Q: What chemical problem does this site on the stress-response A/B barrel domain-containing protein from Alphaproteobacteria pose?

A: The site is largely helical, with leucine, isoleucine and phenylalanine side chains set among lysines, a glutamate and other polar residues. A binder has to cover the greasy parts without burying polar groups that lack partners. All structures and outcomes here are computed, with binding judged from modelled complexes and never measured.

Q: Here are the sequences, each numbered consecutively rather than by an antibody scheme.

Target: MINHIVLFKFKESLSLQDIDHLFTQIRKLSEFFPGIQNFSWGPNNSSYGLNRGFEYALFLQFDSEETRKQYGAHPLNEEISEKIVRPALENGLESSLVVDFETV

Starting nanobody: EVQLQASGGGLVQAGGSLRLSCAASGRTFRDLSLAWFRQAPGKEREFVTAIITALDLDSYTDSVKGRFTISRDNAKNTVYLEMNSLKPEDTAVYYCATILGRNVVLIYYADAMAYWGQGTQVTVSS

Folding the sequences together gives this model.
Amino acid sequence: MINHIVLFKFKESLSLQDIDHLFTQIRKLSEFFPGIQNFSWGPNNSSYGLNRGFEYALFLQFDSEETRKQYGAHPLNEEISEKIVRPALENGLESSLVVDFETV
Amino acid sequence: EVQLQASGGGLVQAGGSLRLSCAASGRTFRDLSLAWFRQAPGKEREFVTAIITALDLDSYTDSVKGRFTISRDNAKNTVYLEMNSLKPEDTAVYYCATILGRNVVLIYYADAMAYWGQGTQVTVSS
């Protein structure tokens, strides 16, 4: 199992409905890949004062490296990234943080 | 079951435009994701563009972005491919096709297509 975590800083102009739509599109895409499971997302509710502006998180799991490669290279992933995700980010690449790790 | 019929091909000079049509019959068109593929002489069928209904997205191969536009008319059960700024390398037989079932991530792969229309020839002279 490969755990995939993405943290986001969205533009202040995004409504809650815009944010919900963004994650809904990512969830729908993930459901077309049989090796993706446990998709979830939500606002960062940590109380440590250490969120560094990352106010939303996404989680999913890949069952294998092959699944991760298929998802990461898929043209639909690029379409959603280009048309929906990147325009929503406050400051481009600085506004997302990606962590992948294997469950031990 | 779906029946597809592609039309609108022809001969055009470089820089010109054509509009291809793909009429669909048999089952509910509104849910249908549909792709255009093309095949140049001696080459395999390659993905050109698709309407991905489940995600409300259109997708294009890089070589046609900005020049081609896919659209649909649900009243006529027809998908259109507007081709502008045509180049000699766009010369091919163009096919419309769709997948079996609902796994739209397969729409890019000719081997995954369940239903094919007959092809329509597009020839772009220099």

How do they meet?

A: The nanobody's CDR2 lies against target residues from Q25 to F32 and from L76 to K83. Its CDR3 covers the target's F32, F33 and H74 to L76. All mutations are in the nanobody.

Q: What does D58F+Y108S do?

A: It scores below the starting design. D58 in CDR2 hydrogen-bonds through backbone to the target's K83, while Y108 in CDR3 rests on H74, P75 and L76. Serine could hardly cover that much surface, but the variant has no reliable modelled complex, so its contacts are unknown.

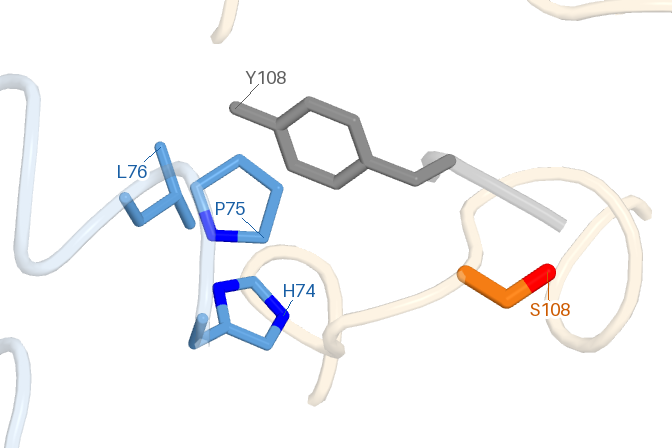
Y108S overlaid on the earlier pose near H74, P75 and L76, with the old side chain gray, the new one orange and target residues blue. Each close-up shows one of several predicted models, with close polar atoms joined by dashes; the discussion ignores those that don't recur across predictions.

Q: And A54F+D58T+V105P?

A: This is expected to be a weaker binder, and its placement is uncertain. A54 only grazes the target's K28 and F32, whereas V105 sits against F32, F33 and H74, with a backbone hydrogen bond to H74. Proline lacks an amide hydrogen and restricts the backbone, which might disturb that arrangement.

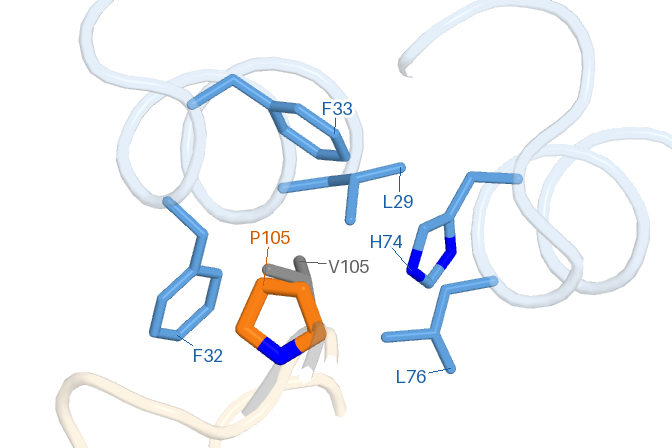
V105P with target residues F32, F33 and H74.

Q: How does L55H+L57Y+V104L fare?

A: It is less likely to bind, by the model, with no dependable pose. L55 normally contacts the target's K28, L29, F32 and L76, L57 meets I80 and K83, and V104 meets F32. More polar rings may suit the leucines' greasy surroundings poorly.

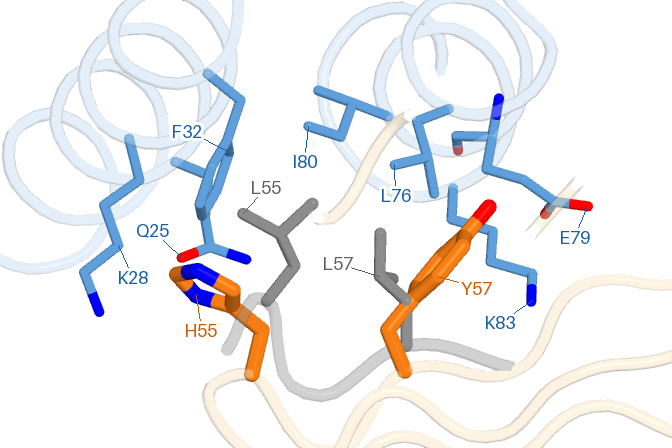
L55H+L57Y overlaid on the earlier pose near K28, F32, I80 and K83.

Q: What about L57F+Y108E?

A: The variant scores below the start and cannot be placed with confidence. Phenylalanine adds bulk by the target's I80, and glutamate would put a charge where tyrosine covers the nonpolar P75 and L76.

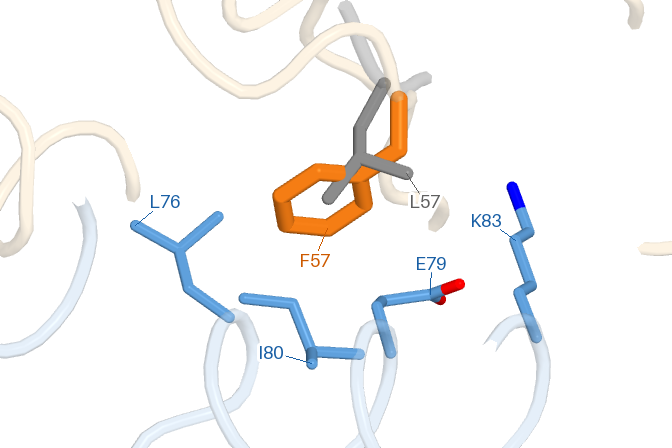
L57F with target residues L76, E79, I80 and K83.

Q: And L57F+Y108F?

A: Again a weaker binder is expected, with an unresolved pose. Position 108 loses only its hydroxyl, which casts some suspicion on the ring at 57, though neither mutation is isolated.

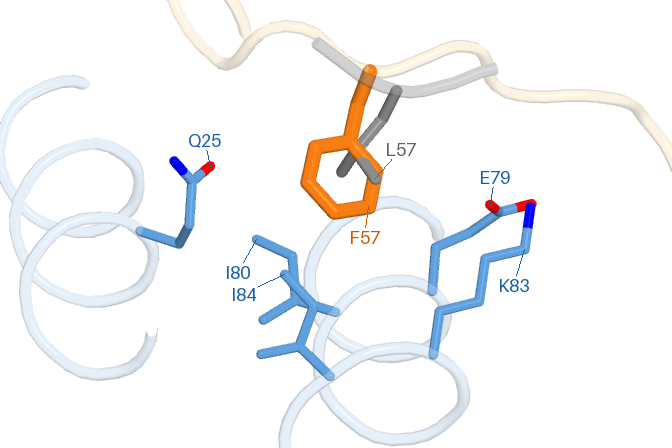
L57F with target residues E79, I80, K83 and I84.

Q: What happens with V105I+Y108M+Y109L?

A: It scores below the start. All three CDR3 positions originally reach the target's H74, Y109 only faintly. The replacements are hydrophobic, yet no trustworthy complex emerges to show what goes amiss.

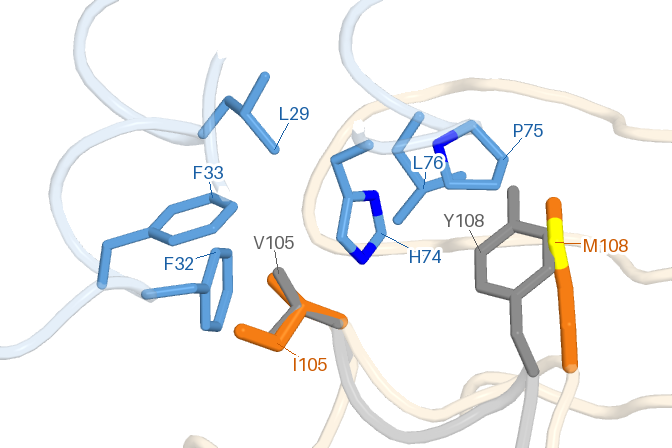
V105I+Y108M with target residues F32, F33, H74, P75 and L76.

Q: How about V104F+Y108V?

A: By the model, binding is less likely, and the pose is unclear. A ring at 104 could crowd the target's F32, while valine at 108 may fall short of P75 and L76.

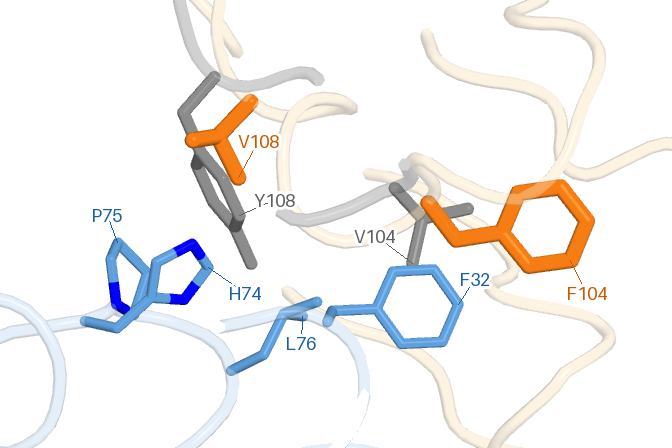
V104F+Y108V with target residues F32, H74, P75 and L76.

Q: What does A54N+D58Q give?

A: An expected weaker binder, without a settled pose. Asparagine brings a polar group near the target's F32, and glutamine removes a charge near K83. D58's bond there involves backbone, however, so the old contacts offer no clear explanation.

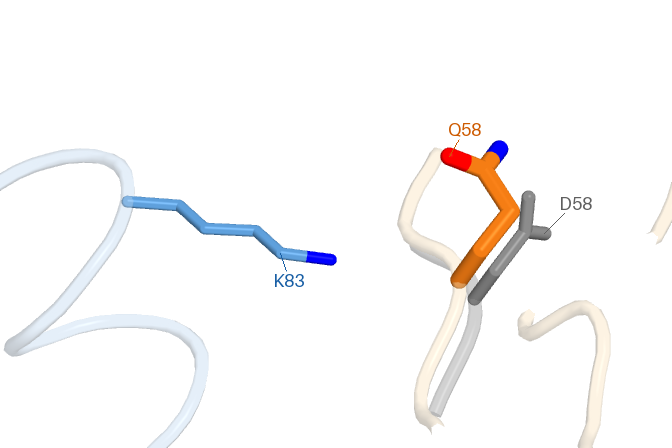
D58Q with target residue K83.

Q: And I52L+D58S+R102L?

A: This scores below the start, with no credible placement. The mutations reshape I52's contact with the target's L76, shorten the residue by K83, and replace an arginine that just brushes F32. Their effects cannot be separated.

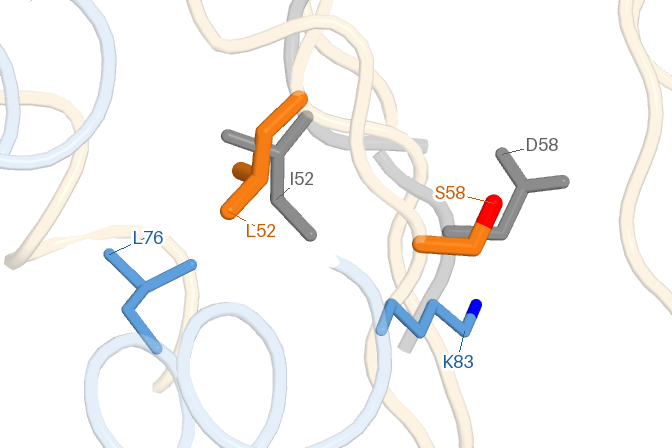
I52L+D58S with target residues L76 and K83.

Q: What about L55Y+Y109F?

A: It is less likely to bind, by the model, and its geometry is uncertain. Y109 is peripheral, so a plausible cause is tyrosine fitting poorly into L55's space among the target's K28, L29, F32 and L76.

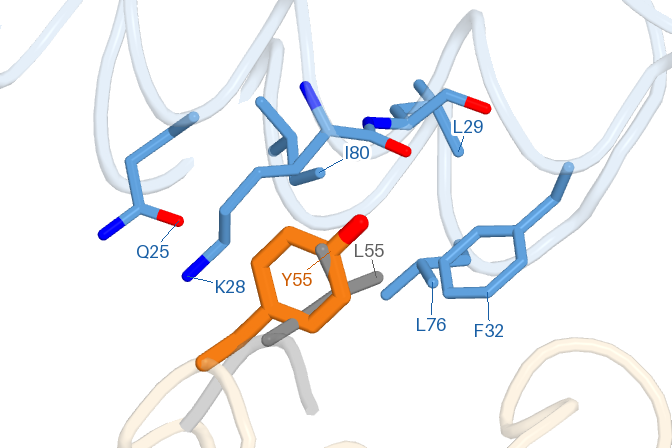
L55Y with target residues K28, L29, F32 and L76.

Q: How does V105L+Y108L compare?

A: It scores about level with the start, which remains the best design so far. L105 keeps valine's contacts and the backbone bond to the target's H74. L108 holds P75 but loses H74 and L76, while the nanobody's L57 gains E79. Gains and losses may cancel.

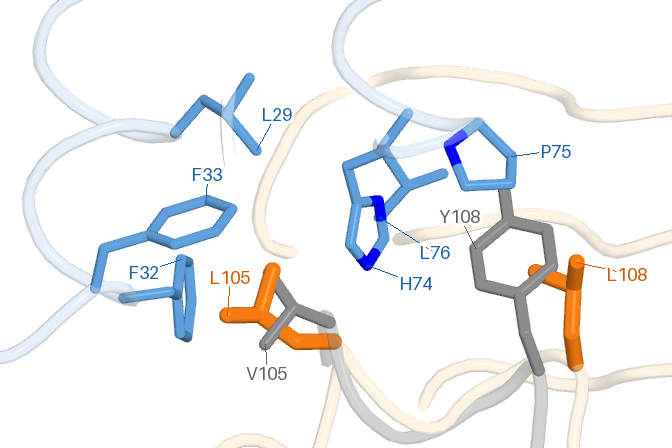
V105L+Y108L with target residues F32, F33, H74, P75 and L76.

Q: And I52L+L55G+Y109W?

A: A weaker binder is expected, with no firm pose. Glycine removes the side chain that spans the target's L29, F32 and L76, probably leaving a gap, though the other mutations may contribute.

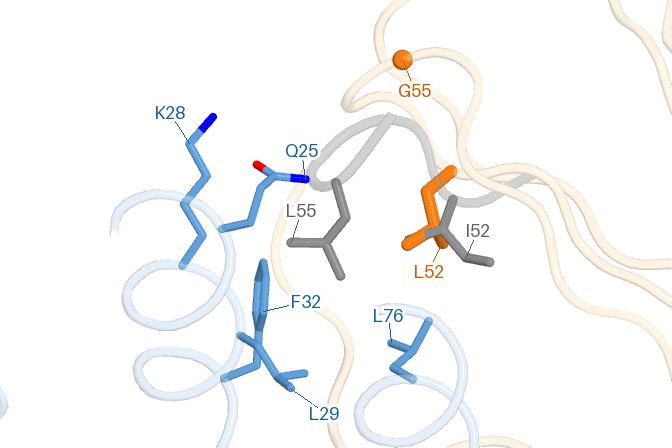
I52L+L55G overlaid on the earlier pose near K28, L29, F32 and L76.

Q: What does L55M+V104G do?

A: It scores below the start and docks ambiguously. Both original residues touch the target's F32. Methionine is more flexible than leucine, and glycine offers no side chain, so coverage of that ring may suffer.

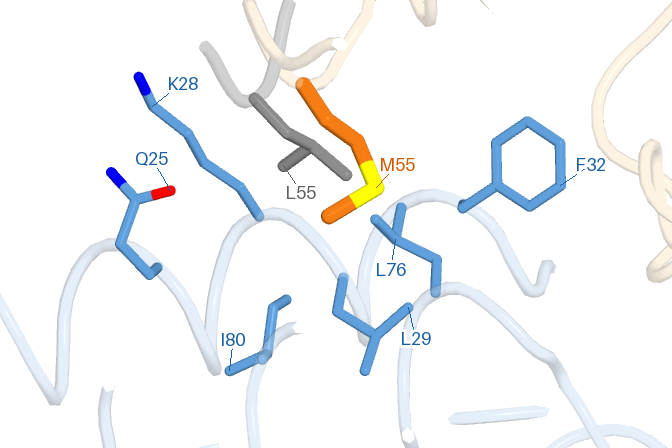
L55M with target residues K28, L29, F32 and L76.

Q: How about L57I+V104D+Y108W?

A: The model makes it less likely to bind and leaves its position in doubt. Aspartate puts a charge where V104 meets the target's F32, while the other mutations alter the shapes facing I80 and P75. Any of these could be costly.

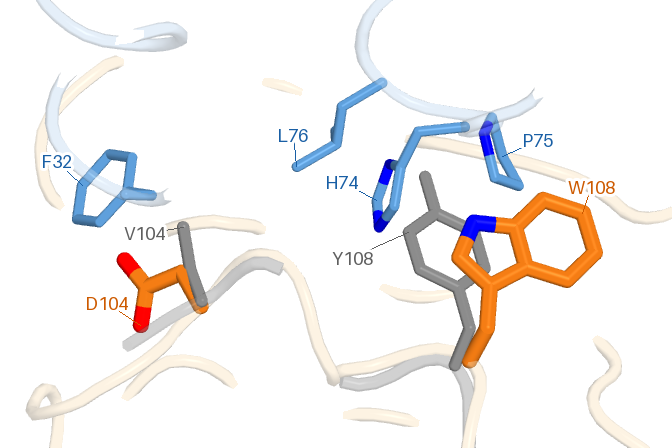
V104D+Y108W overlaid on the earlier pose near F32, H74, P75 and L76.

Q: And V104I+V105L?

A: It scores far above the start and becomes the best design so far. The partners are unchanged: I104 meets the target's F32, and L105 meets F32, F33 and H74, keeping the backbone bond. Each side chain gains a carbon, which may fill the space around these rings more snugly.

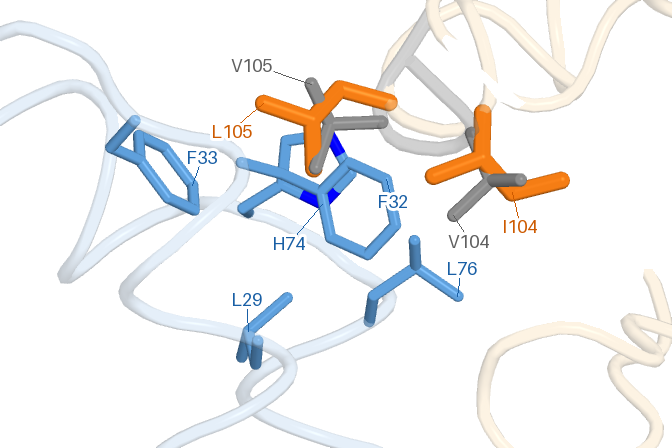
V104I+V105L with target residues L29, F32, F33 and H74.

Q: What does A54V+L55I+D58T do on that background?

A: It is expected to be a stronger binder and is carried forward. V54 keeps alanine's contact with the target's F32. I55 retains K28, L29 and a backbone bond to Q25 but gives up F32 and L76. T58 keeps the backbone bond to K83 and adds another hydrogen bond to it, while the nanobody's unchanged D56 now bonds to H21 and Q25. This richer polar network may explain the gain, though no single mutation can take credit.

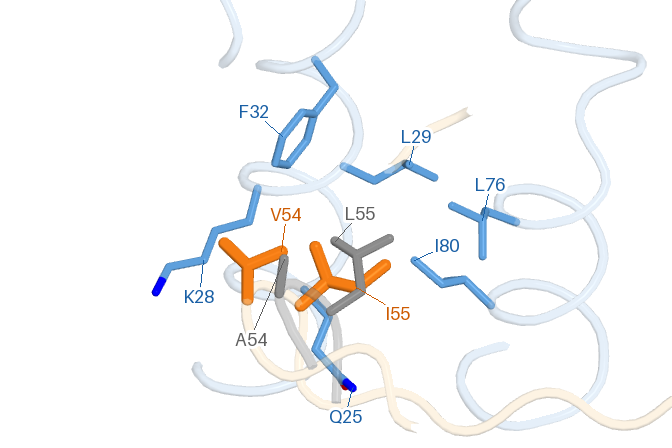
A54V+L55I with target residues Q25, K28, L29 and F32.

Q: What about adding R30E+G101E?

A: The variant is more likely to bind, by the model, and becomes the best design so far. Position 30 in CDR1 has no steady target contact either way. E101 lies against the target's F32, which glycine only skimmed, perhaps using its side-chain carbons. The more negative overall charge could also matter.

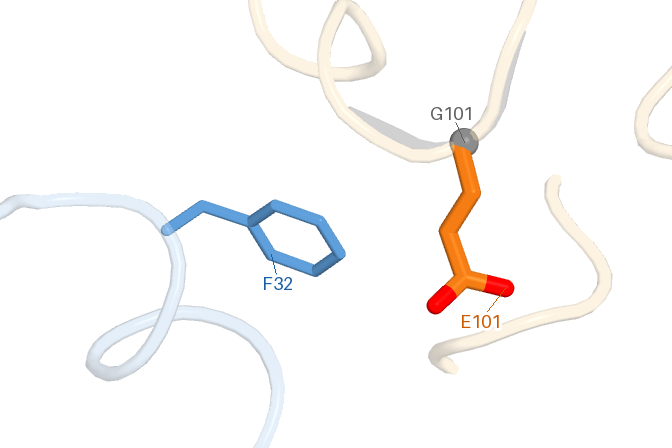
G101E with target residue F32.

Q: How does L105I+Y108L fare?

A: It scores far below the best design so far. I105 keeps leucine's partners, but L108 loses the target's L76 and holds only P75. New contacts do not compensate, with the nanobody's I55 reaching F32 and its K65 forming a salt bridge to E79. Y108L earlier accompanied an unchanged outcome, so isoleucine's different branching may share the cost.

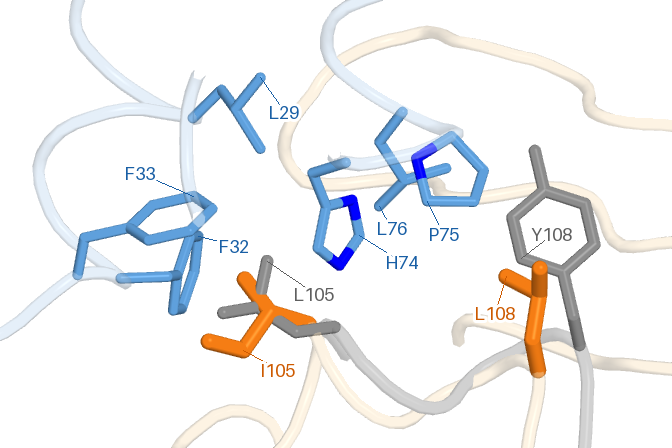
L105I+Y108L with target residues F32, F33, H74, P75 and L76.

Q: And D56V+L105Y?

A: This is expected to be a far weaker binder than the best design so far. Y105 keeps the old contacts, adds the target's L29 and L76, and hydrogen-bonds to N77. But V56 loses the bonds to H21 and Q25. Despite some new packing, CDR2 also loses I55's bond to Q25, L57's contact with I80 and T58's extra bond to K83. Losing aspartate or accommodating tyrosine may shift that loop.

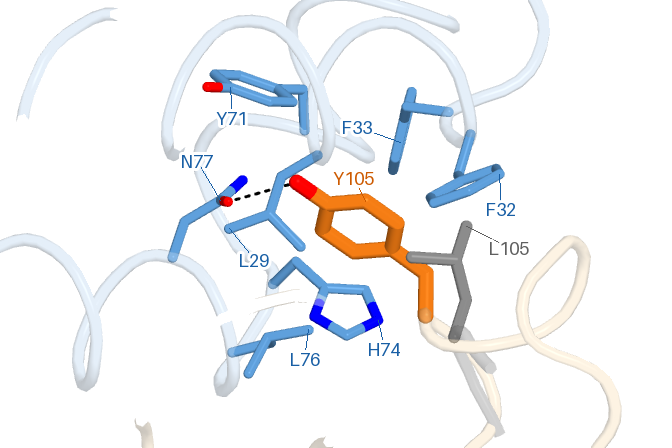
L105Y with target residues L29, F32, F33, H74, L76 and N77.

Q: Which design comes out best overall?

A: The one carrying R30E+A54V+L55I+D58T+G101E+V104I+V105L, which scores far above the start and has a confidently predicted interface.

Its sequence: EVQLQASGGGLVQAGGSLRLSCAASGRTFEDLSLAWFRQAPGKEREFVTAIITVIDLTSYTDSVKGRFTISRDNAKNTVYLEMNSLKPEDTAVYYCATILERNILLIYYADAMAYWGQGTQVTVSS

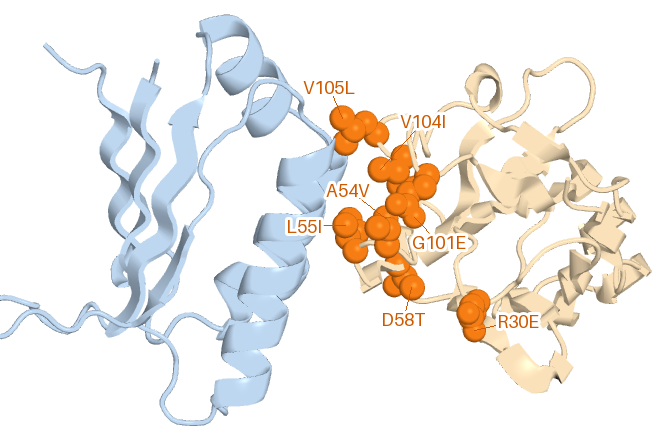
The whole final complex, with the target pale blue, the nanobody pale orange and side chains that differ from the start as orange spheres.

Q: What does this target want from a binder?

A: The predictions favor medium-sized aliphatic side chains around the target's F32, F33 and H74, as in the nanobody's I104 and L105, with V54 and E101 also touching F32. They favor I55 against K28, L29 and L76, L57 against E79 and I80, and Y108 over P75 and L76. Around those contacts, they favor small hydrogen-bonding residues, D56 for H21 and Q25 and T58 for K83, together with backbone bonds at 55 and 105.

Variants with rings at 55 or 57, glycine at 55 or 104, aspartate at 104, valine at 56, or proline, isoleucine or tyrosine at 105 all score lower, and none that replaces Y108 improves. Those mutations always come with others, so they are choices to avoid provisionally.